Interviewer: What surface does the binder cover on this target, a DUF4325 domain-containing protein?

The target sequence is: MLKQSISVKDQFGVKHAIQATVDKHFANTQSSSNVKHITIDGEDIRPSFEMFFQSTLSGKIFKII

The starting nanobody, numbered sequentially along its chain, is: QVQLVESGGGLVQAGGSLRLSCAASERISSFDAVGWFRQAPGKEREFVAAITIKKGYPDYADSVKGRFTISRDNNKNTISLQMNSLKPEDTAVYYCAAIRVTFGRGGFEVDYHWGQGTQVTVSS

A model of the two together, with the target as the first chain:
Amino acid sequence: MLKQSISVKDQFGVKHAIQATVDKHFANTQSSSNVKHITIDGEDIRPSFEMFFQSTLSGKIFKII
Amino acid sequence: QVQLVESGGGLVQAGGSLRLSCAASERISSFDAVGWFRQAPGKEREFVAAITIKKGYPDYADSVKGRFTISRDNNKNTISLQMNSLKPEDTAVYYCAAIRVTFGRGGFEVDYHWGQGTQVTVSS
Repeated sequence: MLKQSISVKDQFGVKHAIQATVDKHFANTQSSSNVKHITIDGEDIRPSFEMFFQSTLSGKIFKII
Repeated sequence: QVQLVESGGGLVQAGGSLRLSCAASERISSFDAVGWFRQAPGKEREFVAAITIKKGYPDYADSVKGRFTISRDNNKNTISLQMNSLKPEDTAVYYCAAIRVTFGRGGFEVDYHWGQGTQVTVSS
């Protein structure tokens, strides 16, 4: 598994640079579906089926841009 | 259609305080988030503060952290913004917003419902 910095946007339009964990077997693909989870403030957040990420702590939602 | 009406704006000296209020025509508990945005002349509308409804999590833009406090009162169906230590750079029209999120292919889409705005002017 690889960690890489990616950009996400929350529901308020604010952009964040955050850490994503990706499967190294798919690291060169152009699909955001390779992301196993993102990490924000120590919380690992898995993508939903619709490819958004929702914090269980804050309820904020994020999408890869 | 939700109606949002802001109040509490005005002219204040730098270092002063104002409290904005927003009255909603529908229960704020029916939204995904509620909050405040602002727009200064010649600039894009920017995020100030919001509360996620389900978790009640307050979030703030970096430029206002420690000076502004957002709160809600579901019984009065209002959202408030306490603004302390105001700076001339805080001068803007402040808009109340109610946010509904739709999920689908590509993640989510945000539907913003805006008030008419209230002017805040901070003099030096």

Designer: It covers strands and adjoining loops, from target Asp10 to Val14 and between Glu50 and Lys63. The binder's Ala33, Phe37, Phe47, Ala50 and Ile99 surround target Phe12. Its CDR2 loop meets target Thr56, Ser58 and Lys60, while CDR3 spreads from target Gln11 across Ile61 to Glu50. All structures and outcomes here are predictions, with no affinity measurements behind them.

Interviewer: The first trial gives the binder asparagine in place of Gly107 and serine in place of Tyr112. What happens?

Designer: These CDR3 residues hydrogen-bond to the target backbone, Gly107 at Glu50 and Tyr112 at Gln11. Predicted affinity falls sharply against the starting design, which remains the reference, our best so far. No reliable binding pose emerges, and the pair doesn't reveal which mutation is responsible.

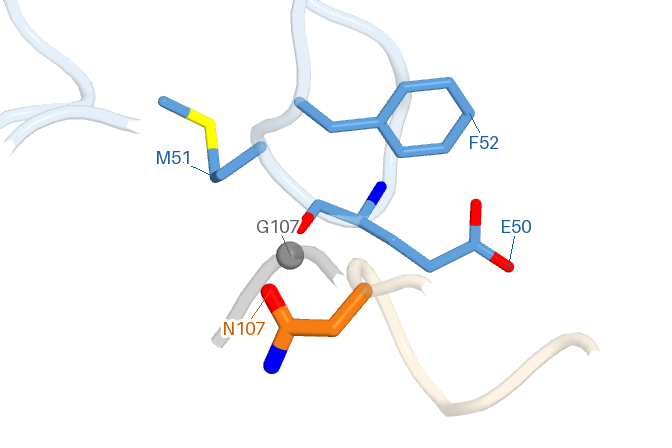
Asparagine (orange) in place of Gly107 (gray), overlaid on the reference pose near target Glu50, Met51 and Phe52 (blue). These views use one predicted model apiece and draw its polar contacts as dashes; the text counts only contacts that most of the models share.

Interviewer: What about valine in place of Gly104?

Designer: This CDR3 glycine only grazes target Glu50. Predicted affinity rises, and the variant becomes the reference. Valine also just grazes Glu50, and binder Phe108 stops packing against target Phe52, so the contacts don't explain the gain.

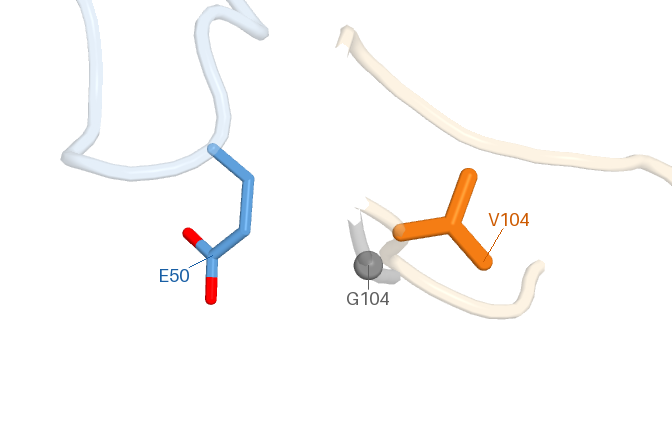
Valine in place of Gly104, beside target Glu50.

Interviewer: And next door, methionine in place of Phe103?

Designer: The binder's ring rests against target Phe52 and Ile61. With methionine, predicted affinity falls. The new side chain keeps Phe52 but loses Ile61, perhaps because a flexible chain settles less well on this hydrophobic patch than a rigid ring.

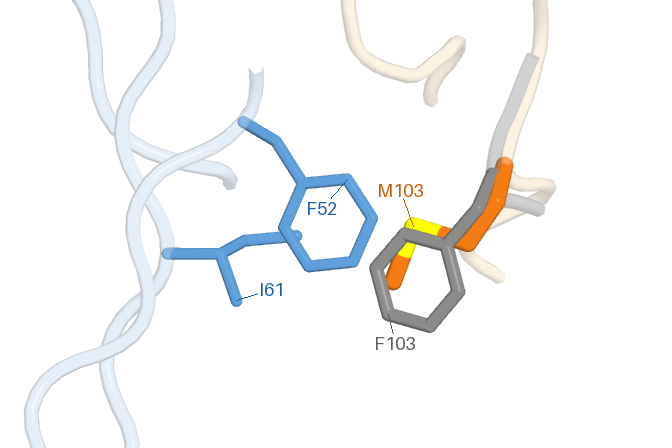
Methionine in place of Phe103, with target Phe52 and Ile61.

Interviewer: How does alanine in place of Gly107 fare?

Designer: The glycine makes a backbone-to-backbone hydrogen bond with target Glu50. Predicted affinity falls steeply. Alanine only brushes target Glu50 and Lys63. Binder Gly106 loses its own bond to Glu50, and binder Phe108 loses its packing on target Asp10 and its backbone bond to Lys63. Even a methyl group apparently disturbs this turn, which may need glycine's backbone freedom.

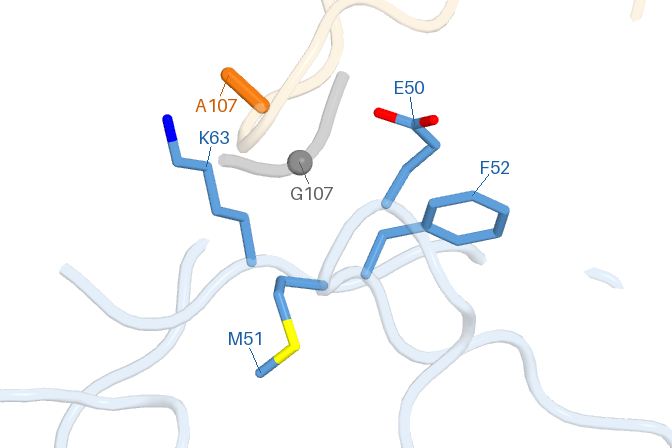
Alanine in place of Gly107, with target Glu50, Met51, Phe52 and Lys63.

Interviewer: What does threonine in place of Tyr112 do?

Designer: Tyrosine bonds to the backbone of target Gln11. There is a large fall in predicted affinity, and the binder has no dependable placement. Threonine has a hydroxyl too, but probably cannot reach as far.

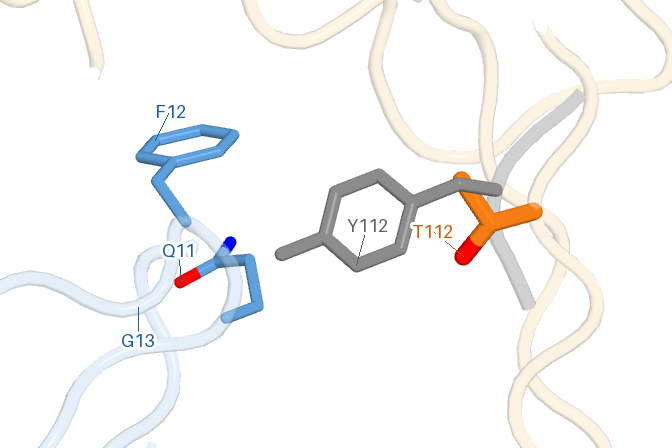
Threonine in place of Tyr112, overlaid on the reference pose near target Gln11, Phe12 and Gly13.

Interviewer: And in CDR2, tyrosine in place of Thr52?

Designer: Binder Thr52 hydrogen-bonds to the backbone of target Ser58. Predicted affinity falls a long way, leaving the pose uncertain. A bulky ring likely cannot fit where the short side chain makes its bond.

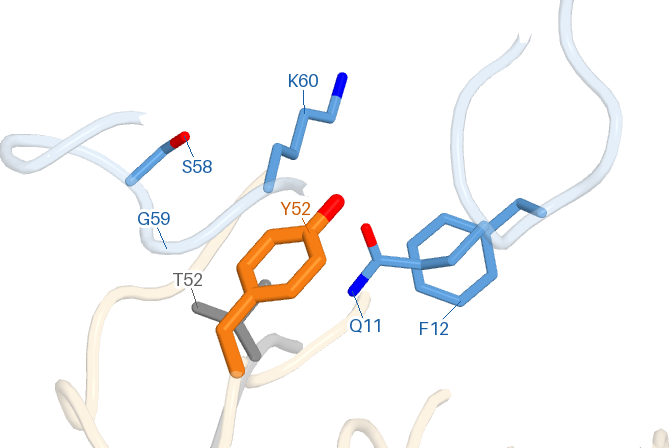
Tyrosine in place of Thr52, with target Phe12, Ser58, Gly59 and Lys60.

Interviewer: What follows from arginine in place of Ala33, with histidine in place of Val104?

Designer: Ala33, in CDR1, lies against target Phe12, while Val104 skims target Glu50. Predicted affinity falls heavily, and no convincing complex forms. I suspect the long, charged arginine crowds the hydrophobic pocket around Phe12, but the mutations aren't separated.

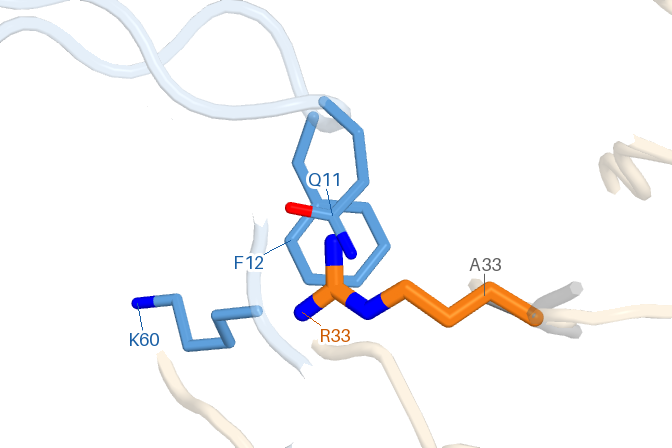
Arginine in place of Ala33, overlaid on the reference pose near target Gln11, Phe12 and Lys60.

Interviewer: How about tyrosine in place of both Gly106 and Phe108?

Designer: Gly106 bonds to the backbone of target Glu50. Phe108 packs against target Asp10, Gln11, Ile61, Phe62 and Lys63, and its backbone bonds to Lys63. The pair brings a steep fall in predicted affinity. Tyr106 hardly meets Glu50. Tyr108 bonds to the target backbone at Lys9 and Ile61 and picks up Phe52, but loses Asp10, Phe62 and the Lys63 bond. The new bonds seemingly don't repay the losses, though either mutation could be responsible.

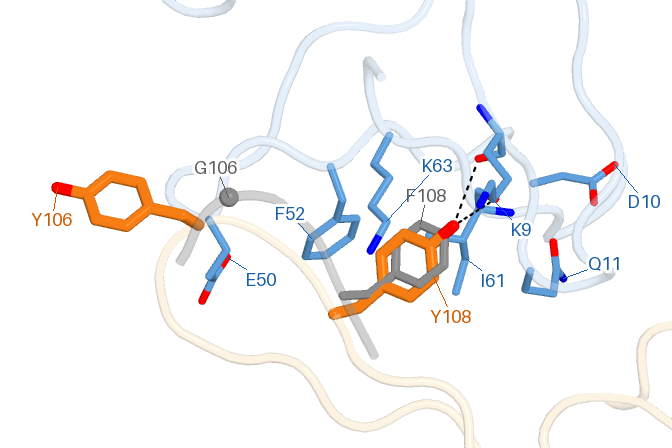
Tyrosine in place of Gly106 and Phe108, with target Lys9, Asp10, Glu50, Ile61 and Lys63.

Interviewer: And serine in place of Gly56, with proline in place of Phe103?

Designer: Gly56, in CDR2, has no lasting target contact, and Phe103 lies on target Phe52 and Ile61. Predicted affinity rises, so both mutations join Val104 in the reference. Ser56 likewise finds no steady partner, while Pro103 packs against target Glu50 and Phe52. Binder Thr52 gains packing on target Ser58, and binder Val101 on target Gln11. Proline may stiffen CDR3 in a useful shape, but its effect isn't isolated from serine's.

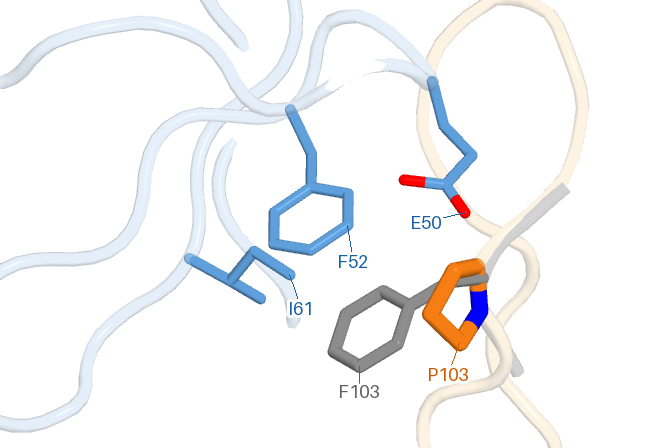
Proline in place of Phe103, with target Glu50, Phe52 and Ile61.

Interviewer: What about leucine in place of Pro103, with glutamine in place of Phe108?

Designer: Pro103 touches target Glu50 and Phe52, and Phe108 now spans target Asp10, Gln11, Phe52 and Ile61 through Lys63. Predicted affinity falls sharply, with no trustworthy pose. A looser loop, the loss of a broad aromatic surface, or both could explain it.

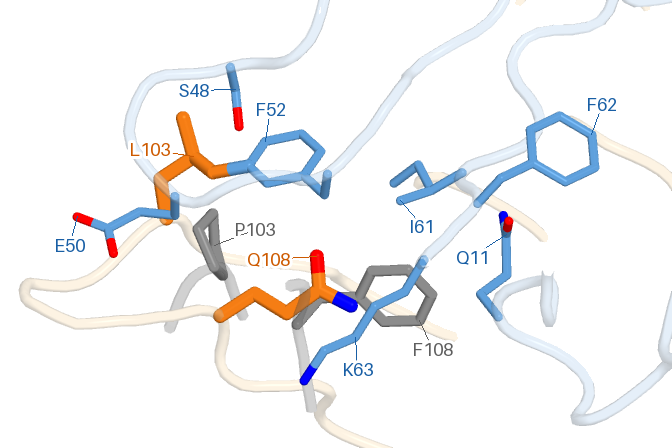
Leucine in place of Pro103 and glutamine in place of Phe108, with target Gln11, Glu50, Phe52 and Ile61.

Interviewer: How does tryptophan in place of Tyr112 compare?

Designer: The tyrosine supplies that bond to the backbone of target Gln11. Predicted affinity falls far below the reference. The binder shifts, with Trp112 lying against target Phe49, and packing is lost between binder Thr52 and target Ser58, and between binder Asp59 and target Lys60. The larger ring system apparently cannot reproduce tyrosine's geometry.

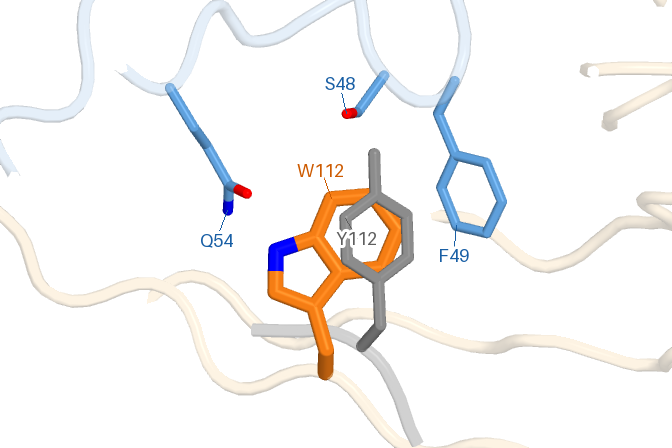
Tryptophan in place of Tyr112, with the reference binder overlaid on the new pose near target Ser48, Phe49 and Gln54.

Interviewer: And histidine in place of Tyr112?

Designer: The same bond to target Gln11 is at stake, and the fall in predicted affinity is large. Histidine only brushes Gln11, and binder Thr52 stops packing on target Ser58. Although aromatic and polar, histidine is probably too short.

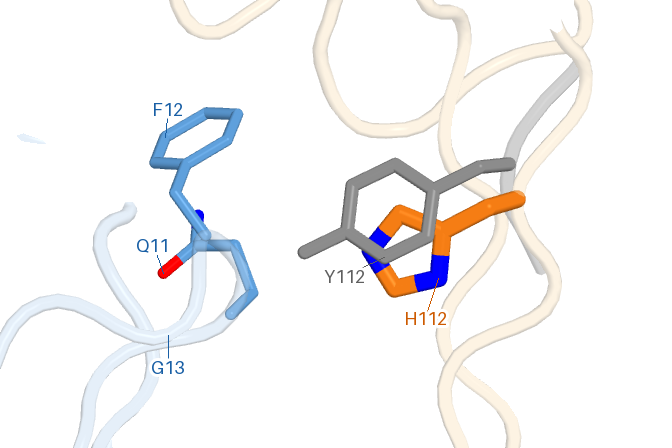
Histidine in place of Tyr112, with target Gln11, Phe12 and Gly13.

Interviewer: What about serine in place of Tyr112, on its own?

Designer: Again the old side chain bonds to target Gln11. Predicted affinity falls greatly. Serine holds no stable target contact. Binder Ile99 gains packing on target Gln11, but binder Val101 loses it, and binder Asp59 no longer packs on target Lys60. Together, these replacements suggest the site needs a hydroxyl held at tyrosine's length.

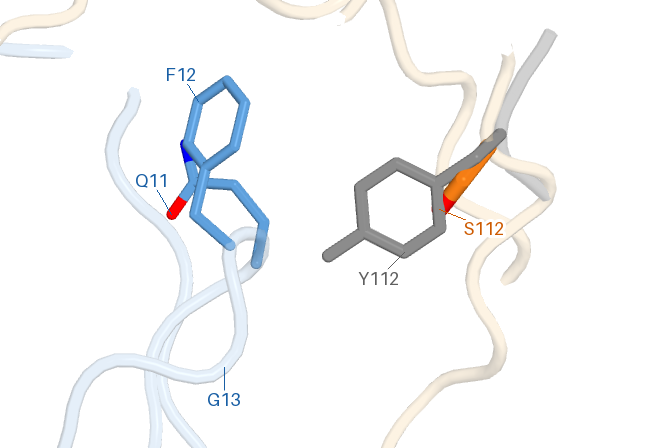
Serine in place of Tyr112, with target Gln11, Phe12 and Gly13.

Interviewer: What happens with lysine in place of Asp59?

Designer: This CDR2 aspartate packs against target Lys60 and forms a salt bridge with it, though it also sits near the like-charged target Asp10. Predicted affinity falls steeply, and the pose becomes unreliable. Placing a positive charge against Lys60 likely costs more than any relief near Asp10 returns.

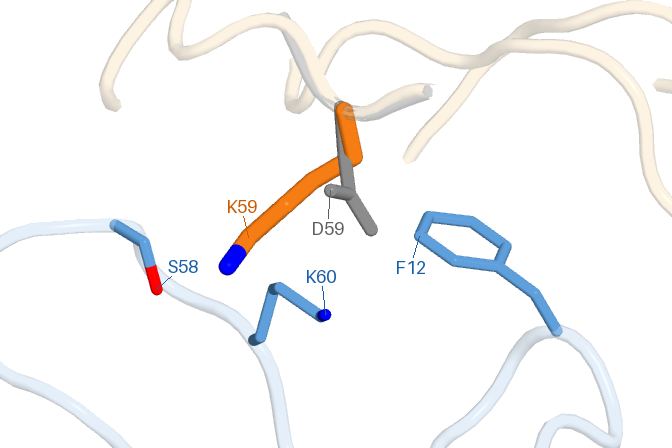
Lysine in place of Asp59, overlaid on the reference pose near target Phe12, Ser58 and Lys60.

Interviewer: And tryptophan in place of Val110?

Designer: Val110, in CDR3, rests on target Gln11. Here predicted affinity falls. Tryptophan keeps Gln11 and adds target Lys9, Asp10, Ile61 and Lys63, and binder Asp32, Thr52 and Ile99 gain contacts too. However, binder Val101 leaves target Gln11, binder Pro103 leaves target Phe52, and binder Gly106 loses its bond to target Glu50. The added bulk seems to displace the rest of the loop.

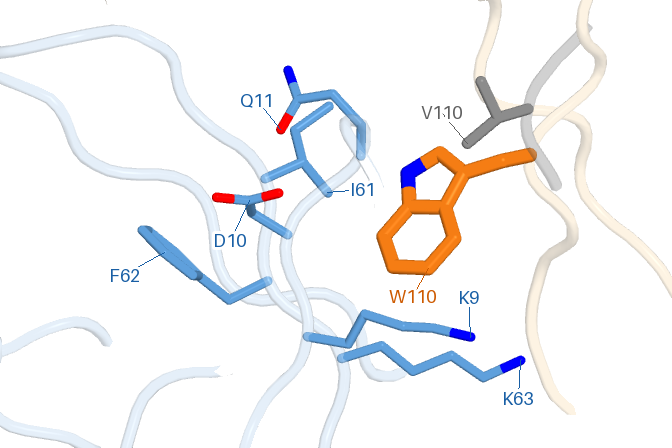
Tryptophan in place of Val110, with target Lys9, Asp10, Gln11, Ile61 and Lys63.

Interviewer: How about glycine in place of Thr52, with histidine in place of Phe108?

Designer: Thr52 bonds to and packs against target Ser58, while Phe108 covers the patch around target Ile61. Predicted affinity falls markedly, with no credible bound arrangement. Removing a hydroxyl and making the ring smaller and more polar may weaken both loops' hold, but their shares are unknown.

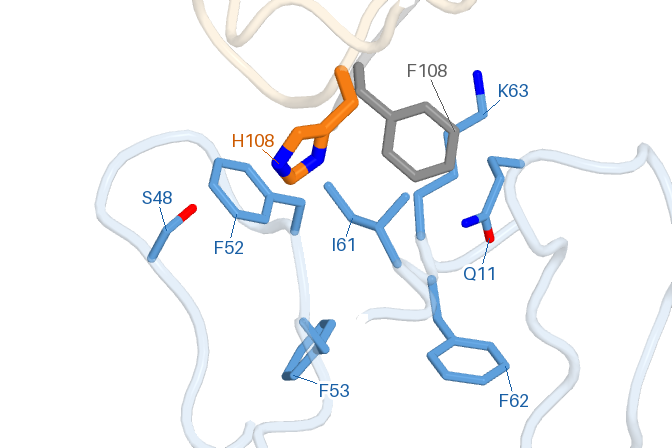
Histidine in place of Phe108, overlaid on the reference pose near target Gln11, Phe52, Ile61 and Lys63.

Interviewer: Which design comes out best overall?

Designer: The one with serine in place of Gly56, proline in place of Phe103 and valine in place of Gly104. Its predicted affinity is far above the start's, and its interface is modelled with confidence.

Its sequence is: QVQLVESGGGLVQAGGSLRLSCAASERISSFDAVGWFRQAPGKEREFVAAITIKKSYPDYADSVKGRFTISRDNNKNTISLQMNSLKPEDTAVYYCAAIRVTPVRGGFEVDYHWGQGTQVTVSS

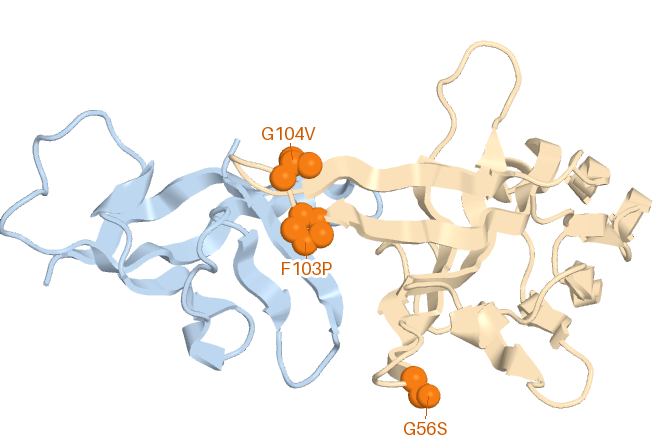
The final complex, with the target pale blue, the binder pale orange and the side chains that differ from the start as orange spheres.

Interviewer: So what does this target want from a binder?

Designer: The predictions favor a hydrophobic pocket for target Phe12, built from the binder's small Ala33 and Ala50 and its larger Phe37, Phe47 and Ile99. In CDR2, they favor a short hydrogen-bonding side chain at 52 for target Ser58 and a negative charge at 59 for target Lys60.

In CDR3, they favor glycines at 106 and 107 against the backbone of target Glu50, phenylalanine at 108 across the strands, compact valine at 110, and tyrosine at 112 reaching target Gln11. Binder Val104 helps for unclear reasons, and Pro103 helps when paired with Ser56. Positions 33, 106 and 108 change only alongside other mutations, so their requirements are less certain.

They argue against replacing binder Tyr112 or Gly107, reversing the charge at 59, using methionine at 103, or adding bulk at 52 or 110, even where that bulk touches more of the target.